The starting design is a helical minibinder of 80 residues, set against an RNA ligase domain-containing protein from a marine sediment metagenome.

Target: MTERPIIFSTPMVKAVLDESKTMTRRIVRFPKWGTYQSVESDWDITAKRDTLQLTAKDGIVFEVPSGKLSSAMQDKILRCPYGQVGGRLWVRETWRILDNTMLLDDMVRVEYKADGQIIKRRYGDIAWNEMGIRLPAIQTAMETGKWMPSIHLPHILSRIDRVITEVRGERVQDISEEDCYKEGLGISVGMMLVEPHWLTRDVLRRKFKDLWDSLNAKRGYGWSVNPWVFPIEFKMVTK

Starting design: MYEEFSESMKKIQEFDKKADEDEEKVTDQDLFDAEDAMDDIEMMLEAVDEEELIKLLELASSRGDEPIAALIMEYYKKKA

A model of the two together, with the target as the first chain:
Amino acid sequence: MTERPIIFSTPMVKAVLDESKTMTRRIVRFPKWGTYQSVESDWDITAKRDTLQLTAKDGIVFEVPSGKLSSAMQDKILRCPYGQVGGRLWVRETWRILDNTMLLDDMVRVEYKADGQIIKRRYGDIAWNEMGIRLPAIQTAMETGKWMPSIHLPHILSRIDRVITEVRGERVQDISEEDCYKEGLGISVGMMLVEPHWLTRDVLRRKFKDLWDSLNAKRGYGWSVNPWVFPIEFKMVTK
Amino acid sequence: MYEEFSESMKKIQEFDKKADEDEEKVTDQDLFDAEDAMDDIEMMLEAVDEEELIKLLELASSRGDEPIAALIMEYYKKKA
Repeated sequence: MTERPIIFSTPMVKAVLDESKTMTRRIVRFPKWGTYQSVESDWDITAKRDTLQLTAKDGIVFEVPSGKLSSAMQDKILRCPYGQVGGRLWVRETWRILDNTMLLDDMVRVEYKADGQIIKRRYGDIAWNEMGIRLPAIQTAMETGKWMPSIHLPHILSRIDRVITEVRGERVQDISEEDCYKEGLGISVGMMLVEPHWLTRDVLRRKFKDLWDSLNAKRGYGWSVNPWVFPIEFKMVTK
Repeated sequence: MYEEFSESMKKIQEFDKKADEDEEKVTDQDLFDAEDAMDDIEMMLEAVDEEELIKLLELASSRGDEPIAALIMEYYKKKA
């Protein structure tokens, strides 16, 4: 059983918490480092209009149809950094420490920006589980009381867990109307009254396109580039 | 390999500096770039064996790159 972190911005966390967001798309990045590359070096990967081409060292080319990757291909070539179906995701979100003076019970109060929830954790447990770059962030959080960036949220302070129910590869422009809803882009009743109802699919795709470009265009992965992505579907952990 | 570690760490440090100045100015692009940098570090650390990890630690120590050395040491302890 794997547990992998995933970062959501505050608006995305709000949508995950109210369960309107059950899917996210993350860019497929092809590895290029020598050591990582040598582990994965049996294949060269190129993306074309409707296919992902995988080229072996001997020049044999395989084409994977748009929107589909076998799990064997994912395991060897396009490894999803967030895991596979059945894997656990824990969410990193914007956080702060409200009480940095060590109370009589040695508890630390943590507030999350998305909804203001406050959770208590024993400081000793936090310090025991965190070393390296995250420990300085914890110390800064305790000293300043400032909002801390999500990337440094320790696992022990994460309050949102999800189970991966689907992972696949597809081009970003292949997003379906259903997936637009799962991305947490639901259309309000007011928006439906302003937009013609026969254009609901176009409205959802246009909204997703705008969101996508706001996140990724300056990173070189704009909608018009039509990059490969991992759509990752997830659900609440059932107890 | 070490130069890629250093570049990824710089991206995280630049992100942290921006967030320390004003968390409200941190964009979602900044978050995704920082996440990519962290993922790159983890992938590189998972790809190396113990001998290479020790070599990376020695190189980081010799250059005085304390954040990188601390990260490598933490990962090495988890493998042991």

The binder's second helix makes most of the contacts, with acidic side chains facing target Arg4, Arg26, Arg29 and Arg219. Its first helix lies against target Pro149, Ile151 and His152, and the loop between them reaches target Lys113. All structures here, and every gain, loss or tie, are computed estimates rather than measurements. Each variant is a set of changes to the binder, made on the current lead and compared with it.

## Variant 1

Problem: The changes are Glu4→Arg, Val48→Ile and Glu74→Asp. Glu4 rests on target Trp33, Glu74 rests on target Met131, and Val48 has no stable contact. What is the effect?

Solution: The modelled interface is essentially unchanged, and the starting design remains the current lead. The new arginine still meets target Trp33, while Asp74 only grazes target Met131, suggesting that neither glutamate is essential.

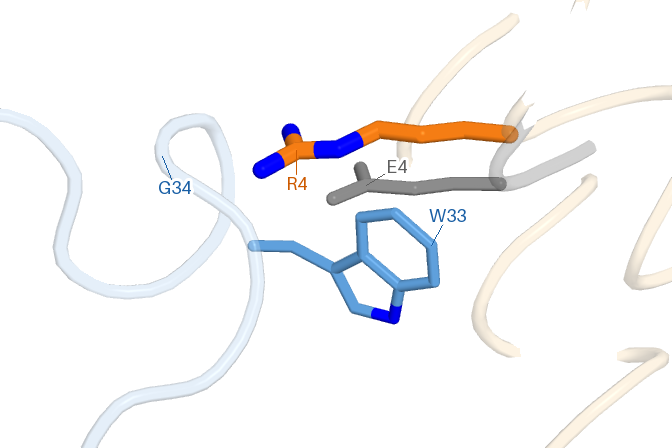
Glu4→Arg beside target Trp33, with the old side chain gray, the new one orange and target residues blue. Dashes in these pictures mark polar contacts in a single prediction; some don't hold up in repeat predictions, and the text doesn't count them.

## Variant 2

Problem: Glu23, Asp33 and Asp40 form salt bridges with target Lys113, Arg219 and Arg29, respectively. What follows from Glu23→Val, Asp33→Thr and Asp40→Gln?

Solution: The predicted effect is strongly negative, with no reliable placement of the binder. Neutral side chains cannot form salt bridges, which probably explains the loss.

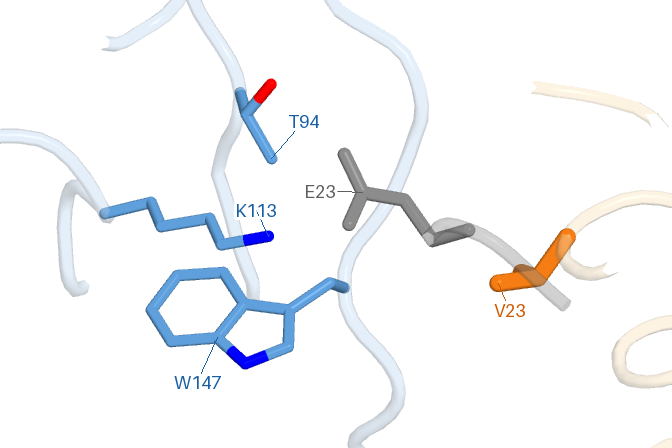
Glu23→Val near target Thr94, Lys113 and Trp147.

## Variant 3

Problem: Glu23 pairs with target Lys113, Asp40 with target Arg29, and Glu74 touches target Met131. How do Glu23→Arg, Asp40→Asn and Glu74→Asp fare?

Solution: They are expected to reduce affinity. All the new side chains merely brush the target, though binder Asp39 picks up target Arg29. Since Asp74 was tolerated earlier, the lost salt bridges are the likelier cause.

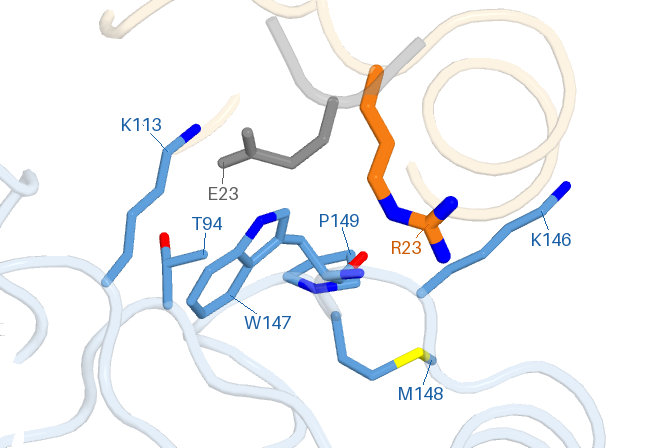
Glu23→Arg near target Lys113, Lys146 and Trp147.

## Variant 4

Problem: Consider Glu24→Phe, Phe32→Met, Glu35→Lys and Lys77→Gly. Glu24 pairs with target Lys113, and Phe32 lies on target Leu215 and Arg219. Glu35 pairs with target Arg26 and hydrogen-bonds to target Tyr82 and the Ile7 backbone, while Lys77 has no stable contact. What happens?

Solution: The modelled interface deteriorates. Phe24 finds no partner, Met32 keeps only target Arg219, and Lys35 puts a positive charge beside target Arg26. Trading attraction for repulsion plausibly contributes.

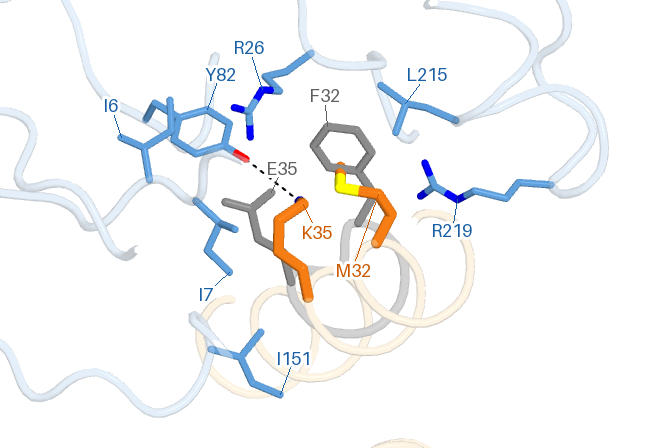
Glu35→Lys and Phe32→Met among target Arg26, Tyr82, Leu215 and Arg219.

## Variant 5

Problem: Glu4 touches target Trp33, and Asp28 touches target Leu215. What do Glu4→Trp and Asp28→His do?

Solution: Predicted affinity stays about level, so the current lead stands. Both rings keep the old contacts, with Trp4 adding target Lys32 and His28 adding target Ser9. Extra contact alone is evidently not enough.

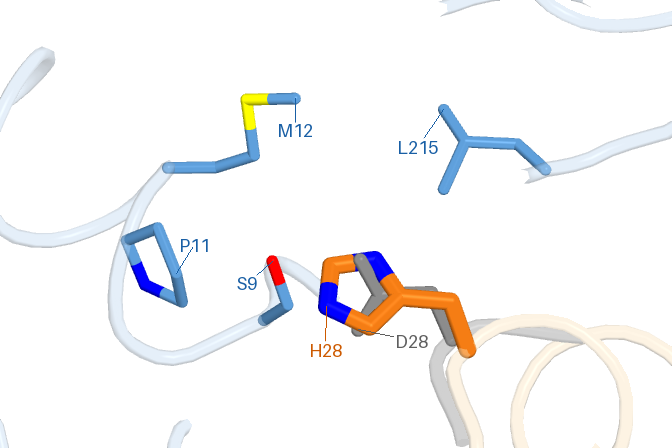
Asp28→His near target Ser9 and Leu215.

## Variant 6

Problem: Asp33 pairs with target Arg219, and Asp36 with both target Arg29 and Arg219. Met38 and Glu74 touch target Ile133 and Met131, respectively. What comes of Asp33→Ile, Asp36→Asn, Met38→Lys and Glu74→Ala?

Solution: The modelled interface deteriorates sharply, leaving the binder's position uncertain. Removing acids and adding a lysine likely suits this arginine-rich surface poorly.

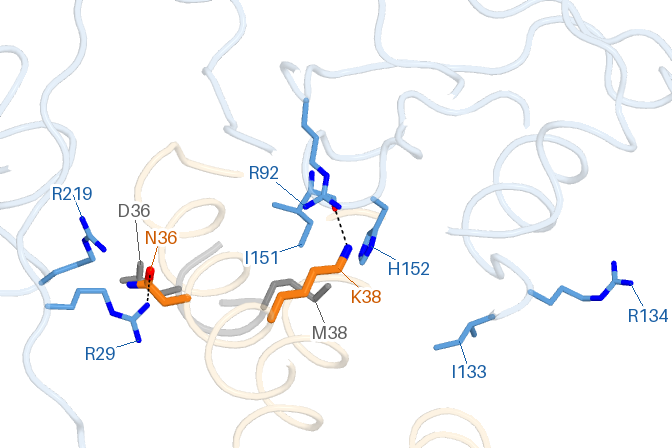
Asp36→Asn and Met38→Lys near target Arg29, Ile151 and Arg219.

## Variant 7

Problem: Met9 grazes target Ile133, and Glu23 pairs with target Lys113. Gln29 hydrogen-bonds to the backbone of target Ser214 and lies against Leu215. How do Met9→Ala, Glu23→Met and Gln29→Leu compare?

Solution: A large drop in affinity is predicted, and no dependable complex emerges. The replacements can make neither the salt bridge nor the hydrogen bond, and either loss could matter.

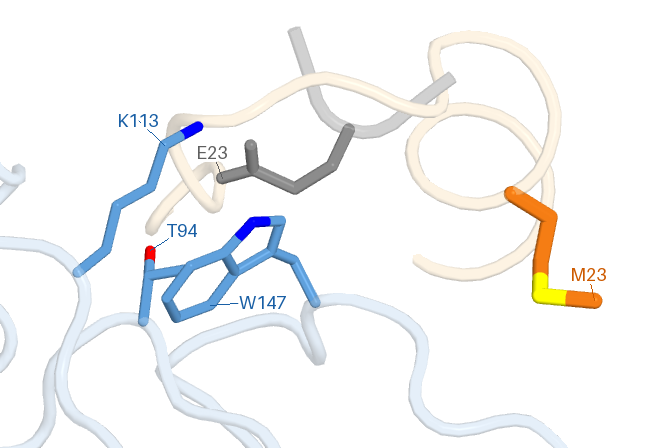
Glu23→Met near target Lys113 and Trp147, with the designs superimposed.

## Variant 8

Problem: Take Met1→Gln, Gln29→Trp, Leu31→Thr and Phe32→Glu. Met1 has no stable contact, and Leu31 brushes target Ile7. Gln29 bonds to target Ser214 and, like Phe32, lies on target Leu215 and Arg219. What is the result?

Solution: The predicted effect is heavily negative, without a trustworthy binding position. Bulky tryptophan may fit poorly where glutamine reached the backbone, though the other changes could share responsibility.

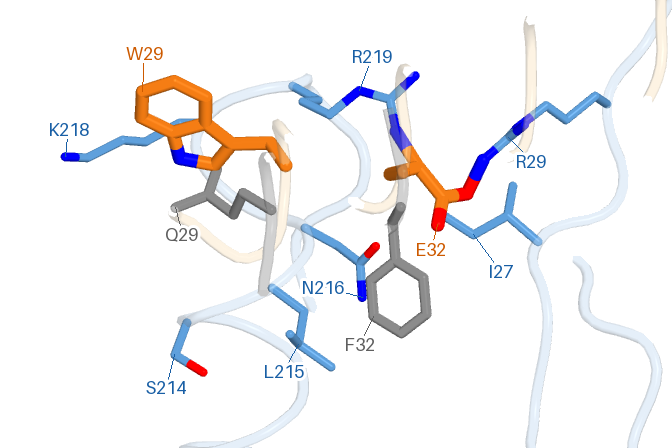
Gln29→Trp and Phe32→Glu near target Ser214, Leu215 and Arg219.

## Variant 9

Problem: Phe32 lies on target Leu215 and Arg219, Ala47 touches target Tyr36, and Glu66 has no stable contact. What follows from Phe32→Lys, Ala47→Glu and Glu66→Asp?

Solution: The modelled interface improves, and this becomes the current lead. Asp66 meets target Pro136, and binder Asp20 gains a salt bridge to target Lys146. Lys32 stays on target Arg219 but sits near the like-charged Arg26, and Glu47 has no steady partner, so the changed residues' contacts do not readily explain the gain.

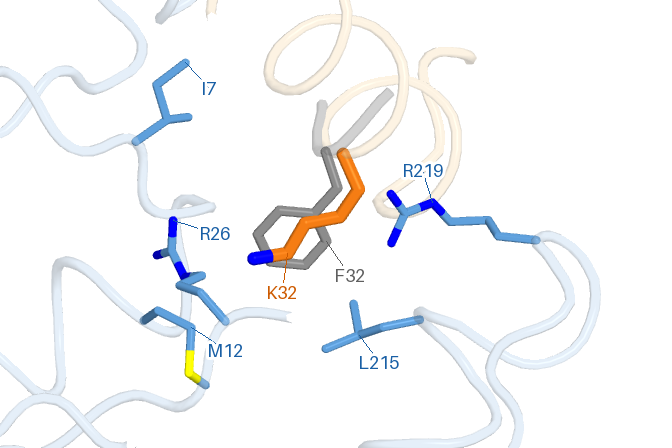
Phe32→Lys near target Arg26, Leu215 and Arg219.

## Variant 10

Problem: Asp28 touches target Leu215, Asp39 hydrogen-bonds to target Tyr82, and Ser61 has no stable contact. How do Asp28→Glu, Asp39→Lys and Ser61→Lys fare?

Solution: They are expected to enhance affinity, and all carry forward. Glu28 keeps its contact, while Lys61 finds none. Lys39 hydrogen-bonds to the backbone of target Pro5 and lies along Pro81 and Tyr82. Its longer reach may help, as may a new salt bridge from binder Glu42 to target Arg92.

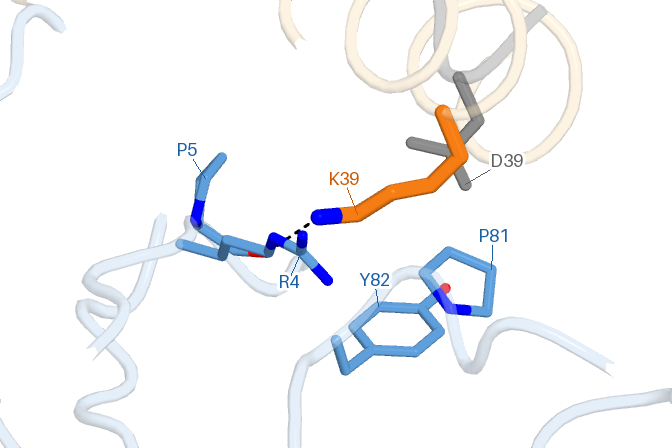
Asp39→Lys near target Pro5, Pro81 and Tyr82.

## Variant 11

Problem: The changes are Phe15→Leu, Ala19→Asp, Lys32→Gln and Glu35→Ile. Phe15 covers target Pro149 and Ile151, Ala19 grazes target Pro149, and Lys32 touches target Arg219. Glu35 bonds to target Ile7, Arg26 and Tyr82. What happens?

Solution: Predicted affinity falls steeply, and the binder cannot be placed reliably. Isoleucine cannot reproduce the polar bonds of Glu35, a likely cost, and Asp19 may be unwelcome beside a nonpolar proline.

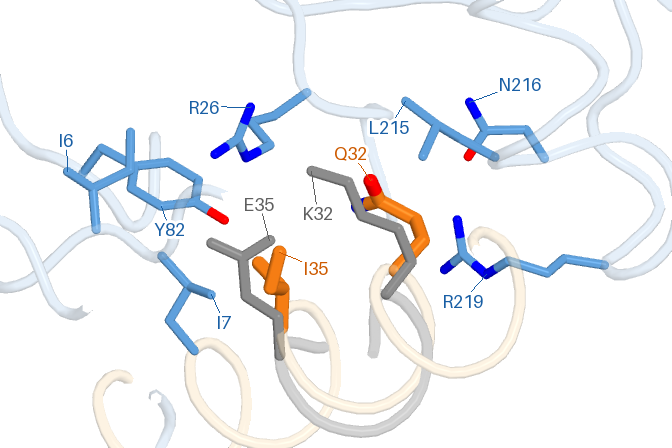
Glu35→Ile and Lys32→Gln near target Arg26, Tyr82 and Arg219, with the designs superimposed.

## Variant 12

Problem: Asp16 hydrogen-bonds to target His152, Glu23 pairs with target Lys113, and Met43 lies on target Arg79 and Pro81. What do Asp16→Leu, Glu23→Ile and Met43→Ala do?

Solution: The predicted effect is strongly negative, with no convincing docked arrangement. Every variant replacing Glu23 so far has lost ground, making it a suspect, although shortening Met43 probably sacrifices packing too.

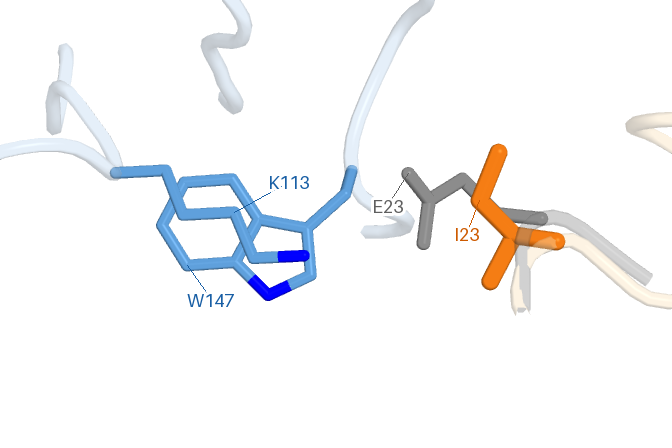
Glu23→Ile near target Lys113 and Trp147, with the designs superimposed.

## Variant 13

Problem: Asp16 bonds to target His152, which Pro67 also touches. Met38 grazes target Ile151, and Ile72 has no stable contact. What comes of Asp16→Leu, Met38→Leu, Pro67→Phe and Ile72→Val?

Solution: The modelled interface improves, giving a new current lead. Leu16 rests on target His152, Leu38 on target Ile151 and Phe67 on both, while Val72 makes no steady contact. This patch appears to suit hydrophobic side chains, and Leu16 alone is unlikely to explain the previous variant's loss.

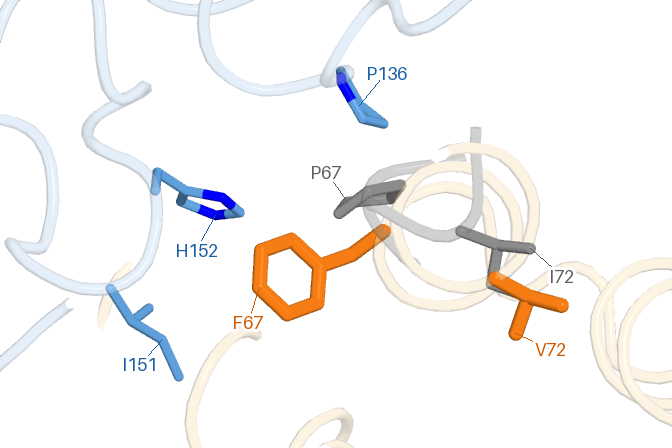
Pro67→Phe and Ile72→Val, shown with target Pro136, Ile151 and His152.

## Variant 14

Problem: Leu38 and Phe67 lie on target Ile151, Glu46 pairs with target Arg4, and Ala70 brushes target Ile133. How do Leu38→Asp, Glu46→Thr, Phe67→Leu and Ala70→Leu compare?

Solution: They are expected to reduce affinity greatly, and the binder's placement becomes doubtful. A charge against target Ile151 is probably costly, as may be losing the aromatic ring and the salt bridge.

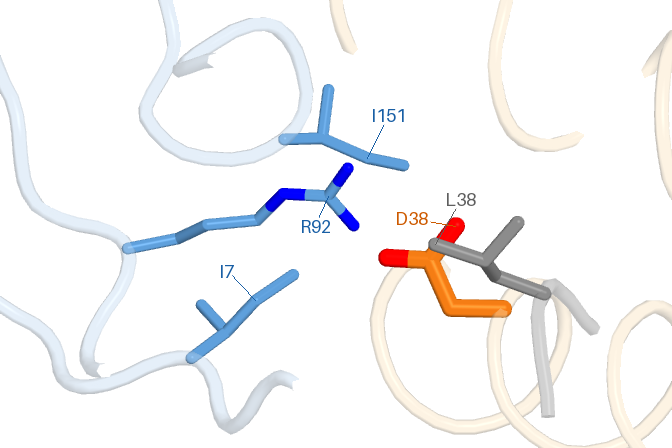
Leu38→Asp near target Arg92 and Ile151, with the designs superimposed.

## Variant 15

Problem: Asp20 makes a backbone hydrogen bond with target Lys146, and Asp66 touches target Pro136. What follows from Asp20→Tyr and Asp66→Phe?

Solution: The predicted effect is positive, and both changes join the current lead. Tyr20 lies across target Met148, Pro149 and His152 and hydrogen-bonds to the histidine. Phe66 has no stable contact, so tyrosine, offering both a ring and a hydroxyl, is the likelier contributor.

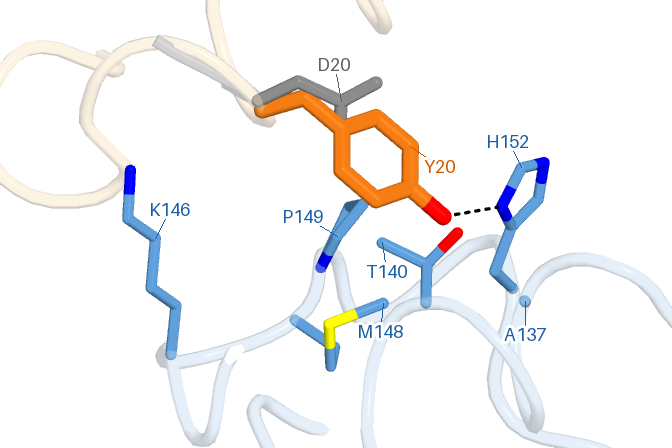
Asp20→Tyr near target Met148, Pro149 and His152.

## Variant 16

Problem: Glu42 only grazes target Pro5, and Met73 has no stable contact. What do Glu42→Met and Met73→Glu do?

Solution: The modelled interface deteriorates badly. The binder docks differently, with Met42 on target Val189 and Glu73 bonded to target Tyr181. The old contacts do not explain this, though Met73 may support the binder's own fold.

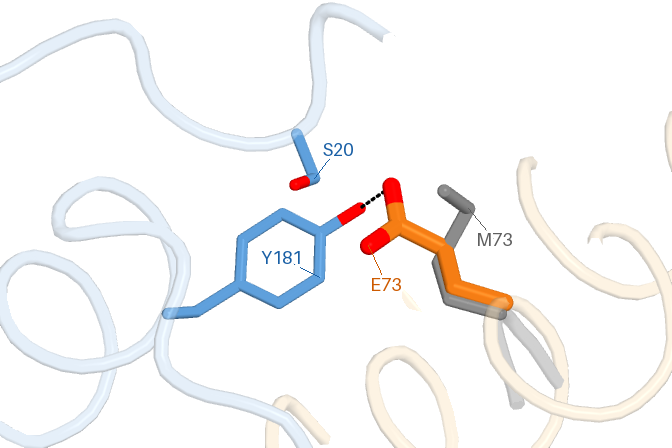
Met73→Glu near target Ser20 and Tyr181, with the designs superimposed.

## Variant 17

Problem: Glu23 lies on target Thr94 and Trp147, Glu24 pairs with target Lys113, and Glu47 now pairs with target Arg79. How do Glu23→Val, Glu24→Gln and Glu47→Arg fare?

Solution: A large loss of affinity is predicted. The binder shifts position, and none of the new side chains holds a contact. Losing acids opposite basic target residues is the probable reason.

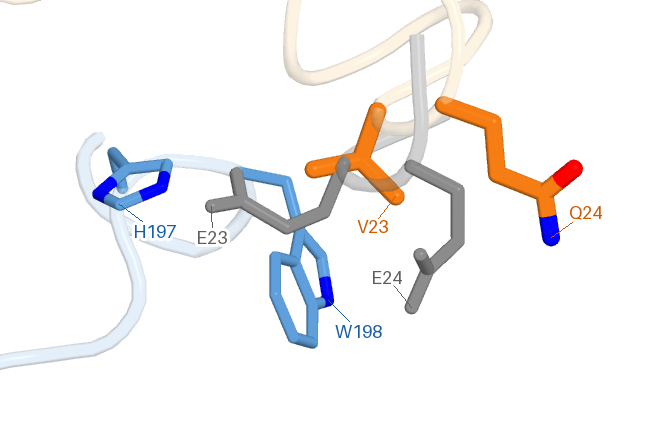
Glu23→Val and Glu24→Gln, shown with target His197 and Trp198 and the designs superimposed.

## What the target asks of a binder

The best design is variant 15, which also inherits changes from variants 9, 10 and 13. Its interface is modelled with confidence and is predicted to be far better than the starting one.

Final design: MYEEFSESMKKIQEFLKKAYEDEEKVTEQDLKDAEDALKDIEMMLEEVDEEELIKLLELAKSRGDFFIAALVMEYYKKKA

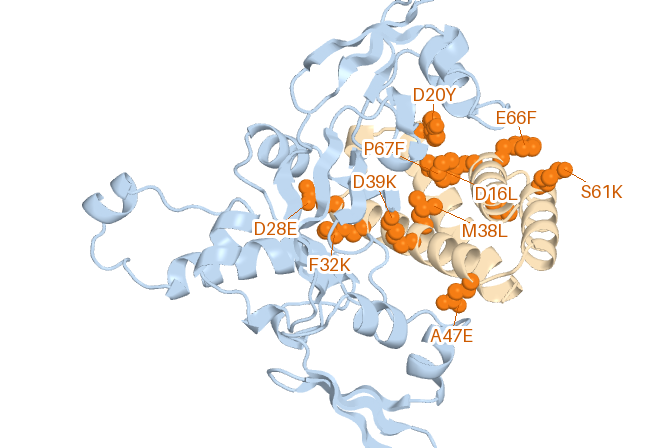
The final complex, with the target pale blue, the binder pale orange and side chains differing from the start as orange spheres.

The predictions favor acids facing the target's basic residues: binder Glu35 at Arg26, Asp33 and Asp36 at Arg219, Asp36 and Asp40 at Arg29, Glu46 at Arg4, Glu47 at Arg79 and Glu24 at Lys113. They also favor keeping binder Glu23 in the loop, and binder Gln29 and Lys39 as long hydrogen-bond donors to the target's backbone.

Around target Pro149, Ile151 and His152, they favor hydrophobic and aromatic side chains, supplied by binder Leu16, Tyr20, Leu38 and Phe67. Binder positions 4 and 28 appear more permissive.

They weigh against stripping the paired acids, replacing binder Gln29 with a hydrophobic residue, or putting a charge at binder position 38. Because changes always came in groups, each single-position preference remains an inference.